# Shaping a minibinder against a VapC family toxin

A lone tyrosine stands among the aliphatic and charged side chains of the binding site on this target, a bacterial VapC family toxin from a type II toxin-antitoxin system. Facing it is a three-helix minibinder of 66 residues.

Target sequence: MRLAADTNVLIRAAVGDDPEQARLAATVLREAELIAVPLPVLCEFVWVLRRAYRMSTDDVALALDRLLSAPIVTYDEQAAEHGLAVLRRGGDFADGVIAYSGRQLGATEFVTFDHQAARLATESGLRARLLDSPSG

Starting binder sequence: QLPPDLLKLAIAILKIRLNQWMKDGSPEAVKKAADLLKQAEDELGKDVKAVQEARAAFDKYLRENQ

The two are predicted to dock like this:
């Protein structure tokens, strides 16, 4: 089986705090030849670990590294690397993914109201524009 | 019965969550840590080194906080 994994399936298999759903998720994933993890799922996986499980950015970066190191897991490597670079610097993983993926769609710069997002995108080699309040 | 390729992820999550519960230290958190560790031993295997290390860390925590 070549599966696209939904976020909750990954969470139940990896975290295991619902034994019945963890067993069901593990069974399906064990039979897979390939597990695709699309960018929306990666972003949500990070968000759930941060918010629902209150993991630090370092802990989530480690968990994500372990997921993406699995040989049967396939994902957008470049987008995830940019998300991880932002996350490891204390930023929002999704901002790194957005800035990179926007470039793949033809964008020449990432536009945001968030000072940290603009700075971290620039530090990762992407062009960013901060929309700041006029005089104020 | 987790896929072998995802074993490292499950182990990392186990260690992170055990540490969170042991830092909490409440009776409820200690029970959750004990339950999670037993579940990991049943699902991942008692002979897995990382699981044995987690058990040893938890047993040490109990000795030092009793």
């Amino acid at each position: 089986m070549r599966l696209a994994a939904d976020t909750n399936v990954l969470i139940r298999a990896a975290v295991g705090d619902d034994p019945e759903q963890a067993r069901l998720a593990a069974t399906v994933l064990r039979e897979a030849e390939l597990i695709a993890v699309p960018l929306p799922v990666l972003c949500e996986f990070v968000w759930v670990l941060r918010r629902a499980y209150r993991m630090s950015t370092d802990d989530v970066a480690l968990a994500l590294d372990r997921l993406l190191s699995a040989p049967i897991v396939t994902y957008d490597e470049q987008a995830a690397e940019h998300g991880l670079a932002v996350l490891r610097r204390g930023g929002d993983f999704a901002d790194g993914v957005i800035a990179y993926s926007g470039r793949q769609l033809g964008a020449t710069e990432f536009v945001t109201f968030d000072h940290q997002a603009a700075r971290l995108a620039t530090e990762s080699g992407l062009r960013a524009r901060l929309l700041d309040s006029p005089s104020g | 019965q987790l896929p072998p390729d995802l074993l490292k992820l499950a182990i990392a999550i186990l260690k992170i969550r055990l540490n969170q519960w042991m830092k909490d230290g409440s009776p409820e958190a200690v029970k959750k840590a004990a339950d999670l560790l037993k579940q990991a031993e049943d699902e991942l295997g008692k002979d897995v080194k990382a699981v044995q290390e987690a058990r040893a860390a938890f047993d040490k925590y109990l000795r030092e906080n009793q």

That tyrosine, target Tyr53, meets Arg17 and Gln20 of the binder's first helix. Along the same helix, binder Leu9, Ala12, Ile13 and Ile16 cover a largely hydrophobic stretch of the toxin.

All structures and binding outcomes here come from computation, not from measurement. Mutations are always in the binder, and each design is built on and compared with the template, meaning the best design so far.

## The second helix and the start of the first

Relative to the starting template, Gln39Ile is predicted to weaken the association greatly. Binder Gln39, on the second helix, only grazes target Gly16 and Pro19, and with isoleucine the complex cannot be modelled reliably. Such light contacts do not explain so large a loss.

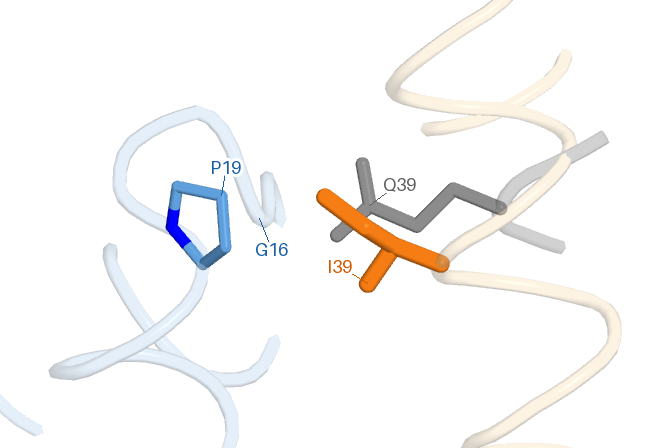
Gln39Ile beside target Gly16 and Pro19, with the old side chain in gray, the new one in orange and target residues in blue. In every panel, a dashed line is a polar contact in that particular model; only those that persist from model to model count as bonds in the text.

Computationally, a binder carrying both Gln39Ile and Ala57Glu binds far less favorably than the template. Binder Ala57, on the third helix, has no lasting contact with the toxin. Again no dependable binding arrangement emerges, and Gln39Ile alone is enough to cause that.

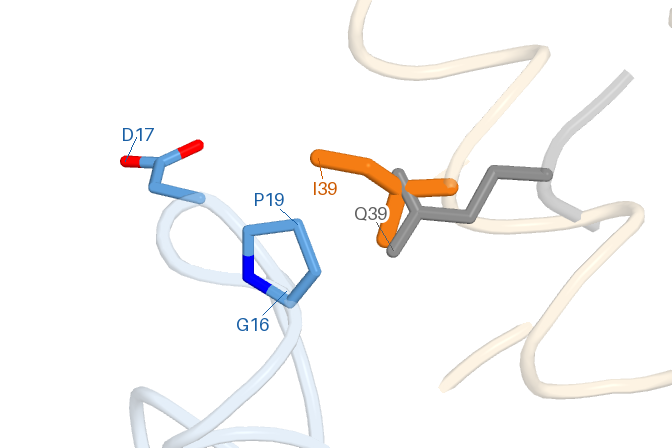
Gln39Ile with target Gly16, Asp17 and Pro19.

In the variant with Asp5Asn and Glu43Lys, predicted recognition of the target is much poorer. In the template, binder Asp5 rests against target Ala70, Pro71 and Ile72, while binder Glu43 brushes target Arg23. The variant cannot be placed with confidence. Lysine might repel that arginine, but the effects of the mutations cannot be separated.

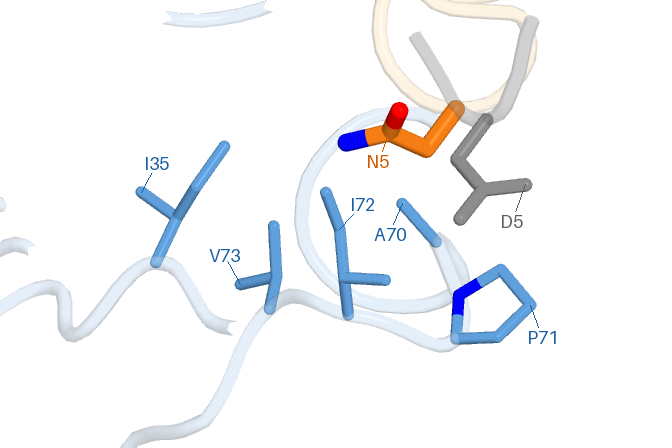
Asp5Asn with target Ile35, Ala70, Pro71, Ile72 and Val73.

Think of Asp5Ile as a downgrade to predicted binding. Isoleucine loses the aspartate's contact with target Pro71 and only skims target Ile35, Ala70, Ile72 and Val73. Nonpolar surroundings do not guarantee that a nonpolar side chain will fit.

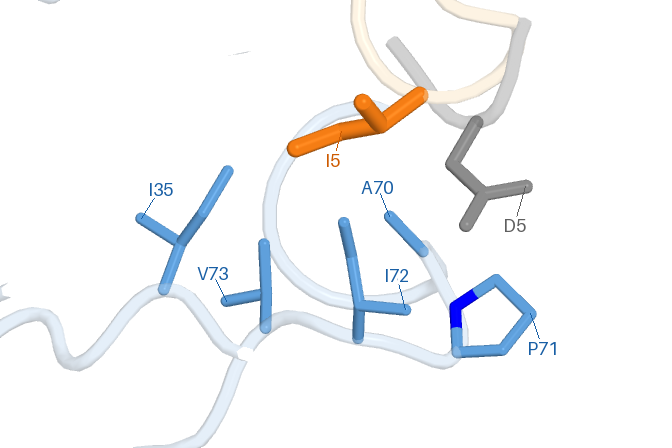
Asp5Ile with target Ile35 and the stretch from Ala70 to Val73.

For Leu36Tyr, the computed binding outlook is strongly positive. Leucine at this second-helix position hardly reaches target Val15, whereas tyrosine forms a hydrogen bond to that residue's backbone. Loops often leave backbone groups available, and a long ring tipped with a hydroxyl seems well suited to reach one. This design becomes the template.

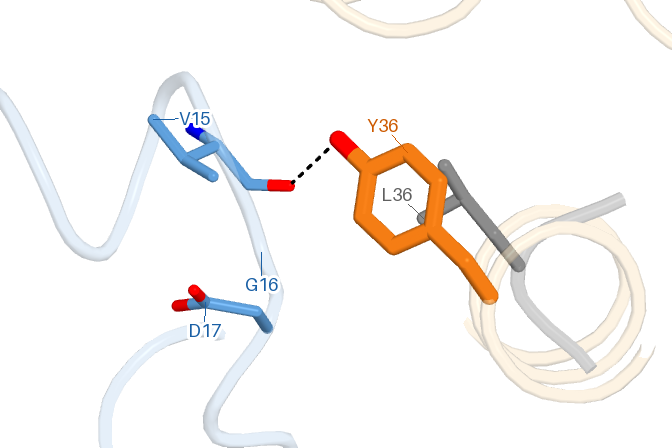
Leu36Tyr beside target Val15, Gly16 and Asp17.

Against this new template, Glu43Leu leaves the modelled association about the same. Glutamate makes glancing contact with target Arg23, while leucine settles against both Ala22 and Arg23. Binder Arg17 also picks up target Met55. The added contacts bring no clear benefit, and the mutation is not kept.

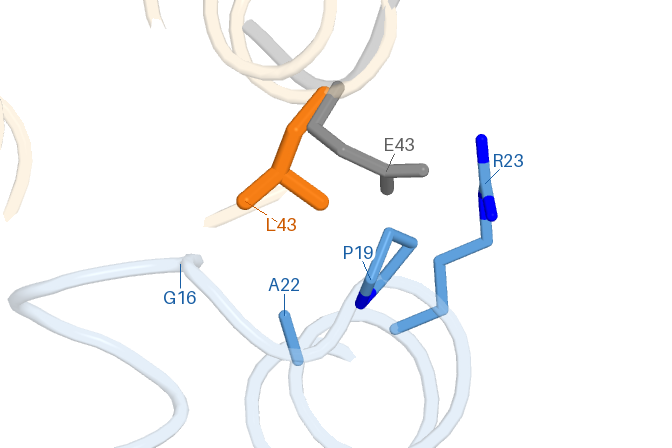
Glu43Leu with target Gly16, Pro19, Ala22 and Arg23.

## Around the target's Gly16–Asp17 loop

The binder carrying Arg17Thr is computed to bind far less favorably than the template. Binder Arg17 lies against target Val15 and Tyr53 and forms a salt bridge with target Asp17. Threonine, short and uncharged, probably cannot fill both roles, although there is no trustworthy structure of this complex to confirm it.

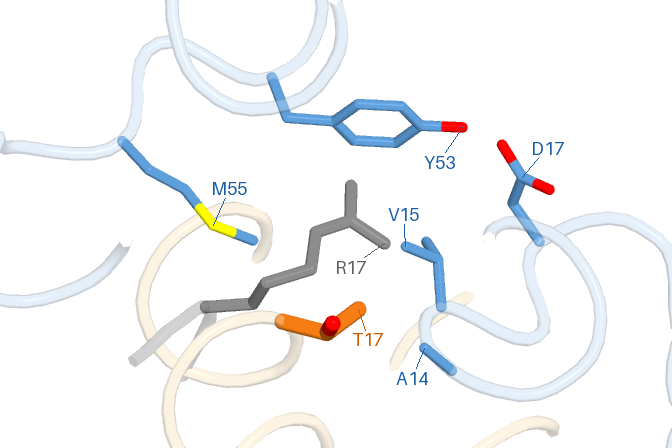
Arg17Thr with target Ala14, Val15, Asp17, Tyr53 and Met55.

In the Gln39Thr variant, predicted recognition is intact. Threonine keeps the glutamine's light touch on target Gly16 and Pro19 and drops a marginal one with Asp17. Both threonine and isoleucine branch at the beta carbon, so their different outcomes suggest that polarity or size matters here. The template retains Gln39.

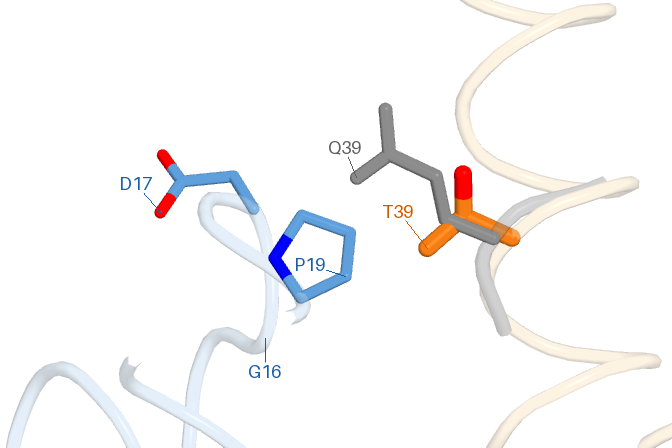
Gln39Thr beside target Gly16, Asp17 and Pro19.

Taken together, Gln1Leu and Tyr36Ile amount to a large downgrade in expected binding. Binder Leu1 preserves the backbone hydrogen bond to target Arg30 and adds contact with target Arg23. Binder Ile36 loses the hydrogen bond to target Val15 and scarcely meets it. Given the Leu36Tyr result, that loss is the likelier cause, though this design does not isolate it.

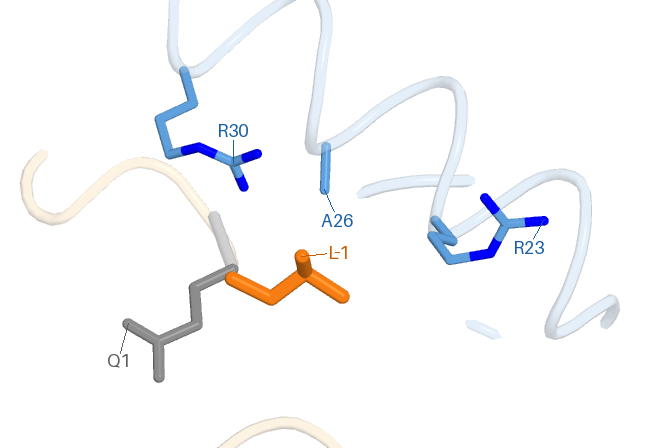
Gln1Leu with target Arg23, Ala26 and Arg30.

The predicted outlook for binding with Glu43Phe is positive. Where glutamate only brushes target Arg23, the ring lies across target Ala13, Gly16, Ala22 and Ala26. These small residues plausibly leave a shallow surface that a broad aromatic group covers better than leucine does. Phe43 joins Tyr36 in the template.

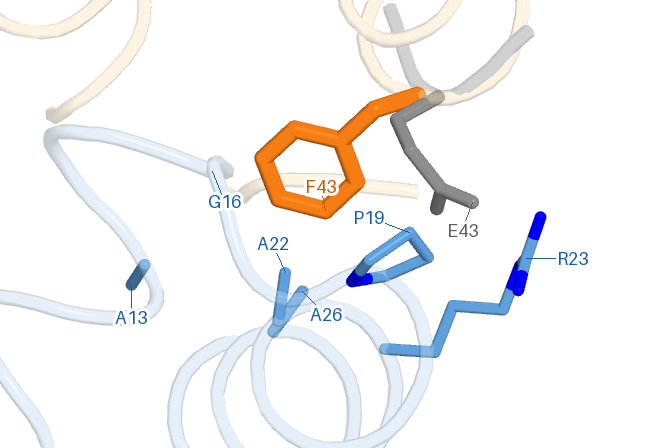
Glu43Phe with target Ala13, Gly16, Pro19, Ala22, Arg23 and Ala26.

## The first helix and the periphery

Compared with the template, Asp59Asn does not appreciably alter the predicted association. This binder position lies on the third helix, where neither side chain keeps contact with the toxin, so the charge presumably matters little. The mutation is not carried forward.

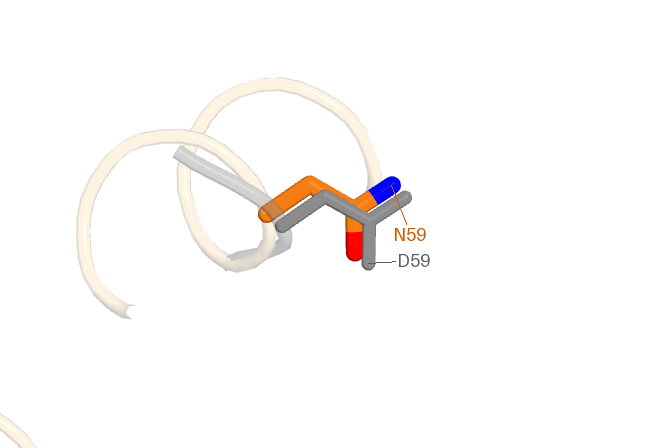
Asp59Asn on the binder, with no target residue near enough to be drawn.

In the calculations, the binder with Ala12Asp and Arg17Asn binds much less favorably. Binder position 12 trades packing against target Leu62 for a salt bridge with target Arg66. Binder Asn17 loses the bridge to target Asp17 and only grazes target Val15, Tyr53 and Met55.

Nearby, binder Leu9 leaves target Phe45, binder Ile13 leaves target Met55, and binder Gln20 loses its hydrogen bond to the backbone of target Arg54. Binder Gln39 gains contact with target Asp17, and binder Asp42 pairs with target Arg23, but these gains apparently cannot make up for a poorly seated first helix.

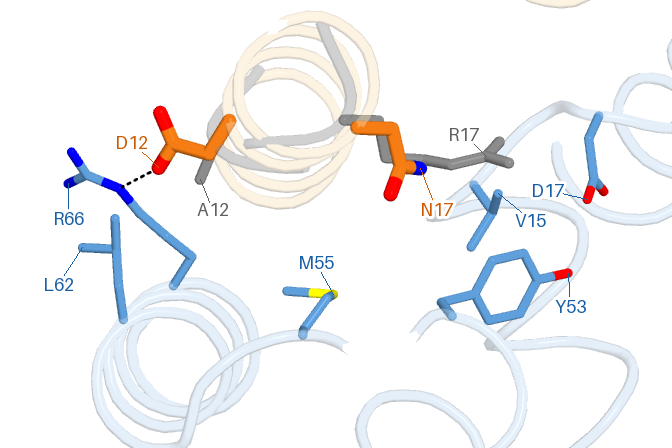
Arg17Asn and Ala12Asp with target Val15, Asp17, Tyr53, Met55, Leu62 and Arg66.

With Gln1Glu, modelled recognition is essentially unchanged. In this template, binder Gln1 sits loosely by target Ala26 and Arg30, and glutamate makes a backbone hydrogen bond to that arginine. A main-chain bond at a mobile terminus may add little. Gln1 stays.

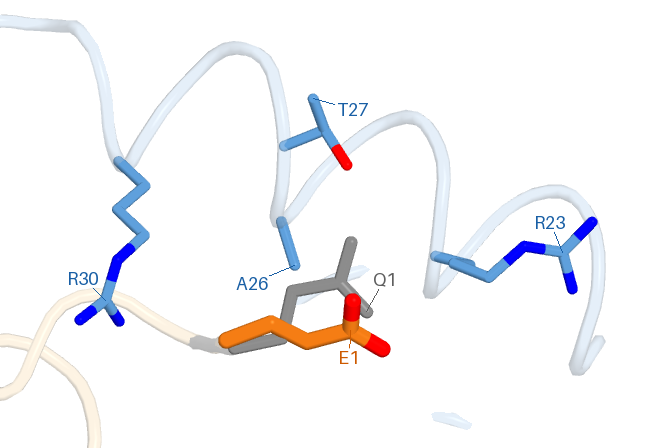
Gln1Glu beside target Arg23, Ala26, Thr27 and Arg30.

Regard Asp5Leu as a steep downgrade to predicted binding. Leucine retains contact with target Ala70 and Pro71 and adds Ile72, while binder Tyr36 loses its packing against target Asp17. The local contacts do not account for the drop. One possibility, consistent with the asparagine and isoleucine designs, is that aspartate's negative charge stabilizes the beginning of the first helix.

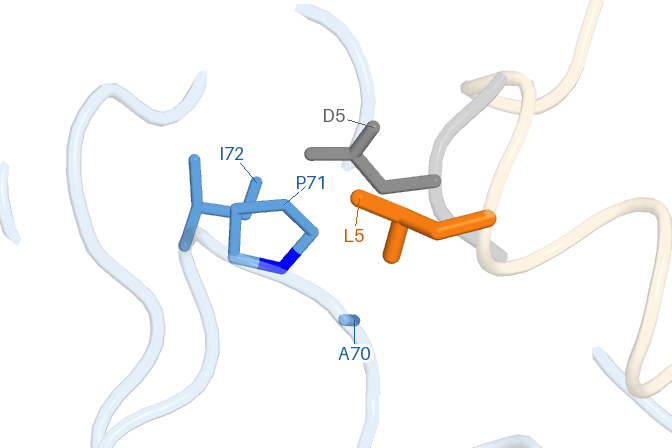
Asp5Leu with target Ala70, Pro71 and Ile72.

For Ala40Leu combined with Ala50Gly, the computed outlook is favorable. Binder Ala40 has no persistent target contact, but leucine reaches from the second helix just far enough to touch target Val15 and Gly16. Binder position 50, on the third helix, stays off the interface with either residue. Leucine may fill a small gap, but neither mutation is tested alone. Both enter the template.

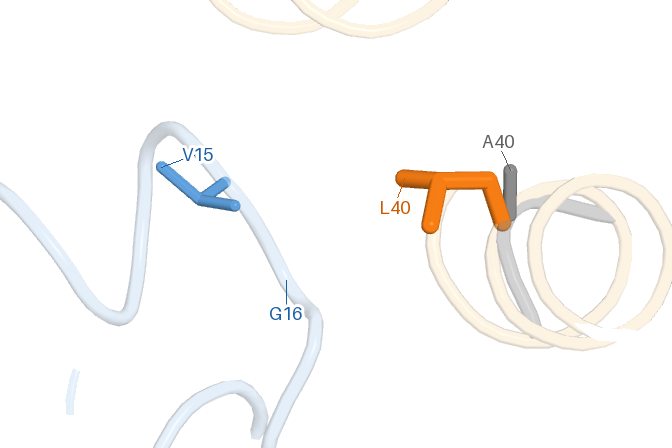
Ala40Leu beside target Val15 and Gly16.

## The binder's N-terminal segment and the helices beside it

Relative to that template, Leu2Trp with Gln20Ile weakens the predicted association. Tryptophan still covers target Ala13 and Ala26 but lacks the leucine's backbone hydrogen bond to target Arg30. Binder Phe43 also loses target Ala13, perhaps through crowding. Binder Ile20 leans on target Met55 and gives up the glutamine's hydrogen bonds to the backbone of target Tyr53 and Arg54. Either mutation could be responsible.

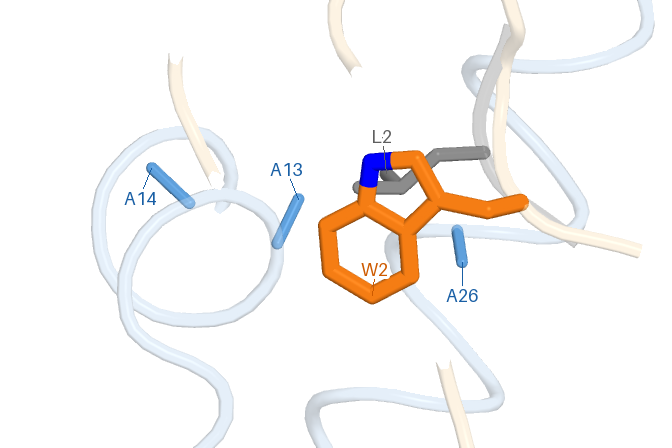
Leu2Trp with target Ala13, Ala14 and Ala26.

Computationally, the design carrying Leu2Ala and Pro3Ile binds less well than the template. Binder Ala2 gives up target Ala13 and Ala26 and the hydrogen bond to Arg30, which it now just brushes. Binder position 3 shifts from target Leu29 and Arg30 to Ala13, Ala26 and Leu29, partly filling the vacancy. Binder Asp5 also leaves target Ala70 and Pro71, suggesting that the whole segment is displaced.

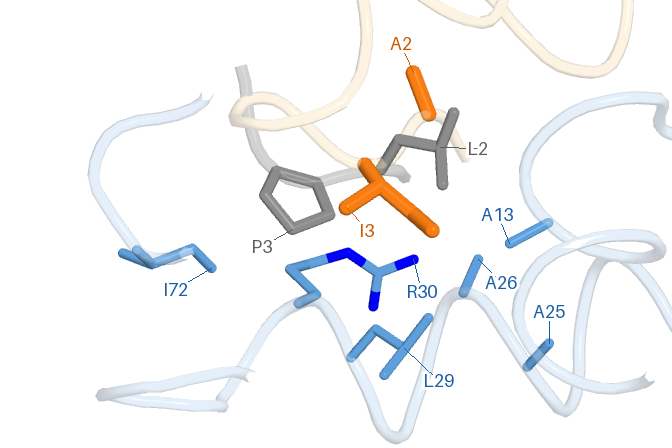
Pro3Ile and Leu2Ala with target Ala13, Ala25, Ala26, Leu29, Arg30 and Ile72.

In the variant with Asp5Leu and Leu40Val, recognition is predicted to be far poorer. Binder Leu5 still meets target Ala70 and Pro71, while the shorter Val40 grazes target Val15 but no longer Gly16. New contacts from binder Ala10 to target Ala14 and from binder Tyr36 to target Val15 do not compensate. Asp5Leu is costly by itself, so the valine's share is unclear.

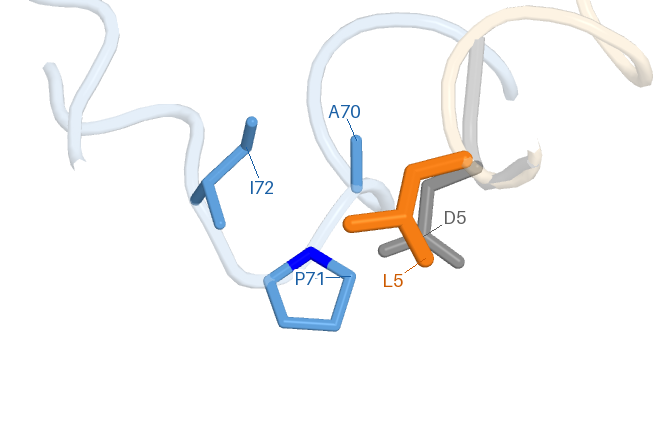
Asp5Leu beside target Ala70, Pro71 and Ile72.

Think of Pro3Leu with Arg17Leu as a major downgrade to modelled binding. Binder Leu3 keeps the proline's contacts with target Leu29 and Arg30 and adds Ile72. Binder Leu17 holds target Tyr53 but loses target Val15 and the salt bridge to Asp17. Although binder Tyr36 gains packing against target Val15, binder Leu2, Leu9 and Ile13 lose target Ala13, Phe45 and Met55, respectively. The resemblance to the design containing Arg17Asn points toward the missing arginine, without excluding a role for the proline.

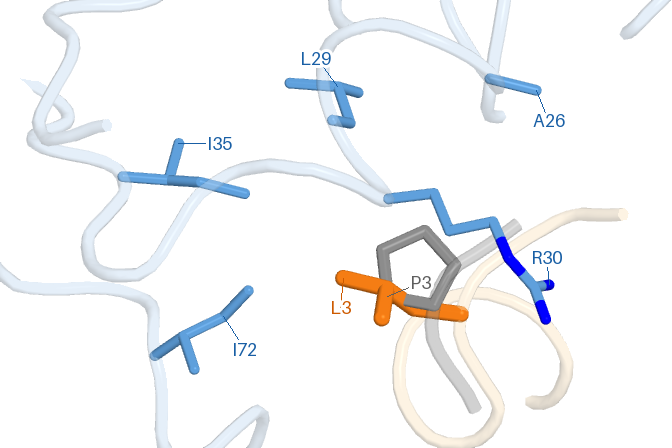
Pro3Leu with target Ala26, Leu29, Arg30, Ile35 and Ile72.

## The whole interface

The best design overall carries Leu36Tyr, Ala40Leu, Glu43Phe and Ala50Gly. It is predicted to bind far better than the start, with a confidently modelled interface.

Final binder sequence: QLPPDLLKLAIAILKIRLNQWMKDGSPEAVKKAADYLKQLEDFLGKDVKGVQEARAAFDKYLRENQ

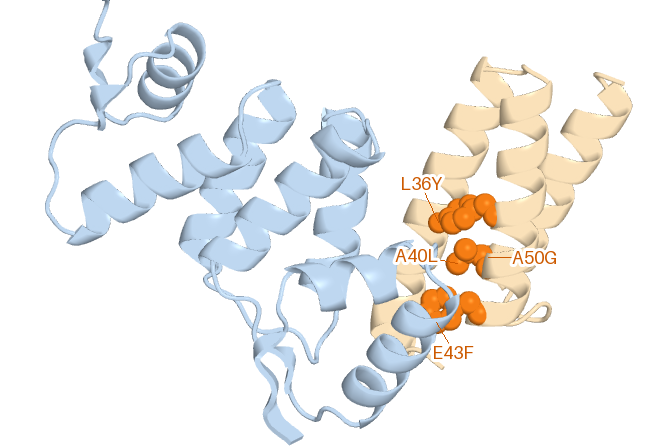
The final complex, with the target in pale blue, the binder in pale orange and side chains that differ from the start as orange spheres.

The favored designs share a hydrophobic face on the first helix. Binder Leu9 sits among target Ala14, Phe45, Ala63, Arg66 and Leu67, and binder Ala12, Ile13 and Ile16 extend the cover over target Leu62, Val15 and Met55. On either side, binder Leu2 and Pro3 hold the target helix bearing Arg30, and binder Gln20 bonds to the target backbone. None of these positions is varied alone, so their exact requirements remain open.

The predictions speak more clearly elsewhere on the binder. They favor aspartate at 5, a long, positive arginine at 17 to pair with target Asp17, tyrosine at 36 to bond to the backbone of target Val15, and phenylalanine at 43 to cover the target's alanine-rich patch. Leu40 and Gly50 are favored as a pair, and a polar glutamine or threonine suits position 39.

They disfavor aliphatic replacements at 5, isoleucine at 39, and shorter, uncharged residues at 17. Across these designs, extra contacts do not reliably improve predicted binding, especially when an existing salt bridge or hydrogen bond is lost in exchange.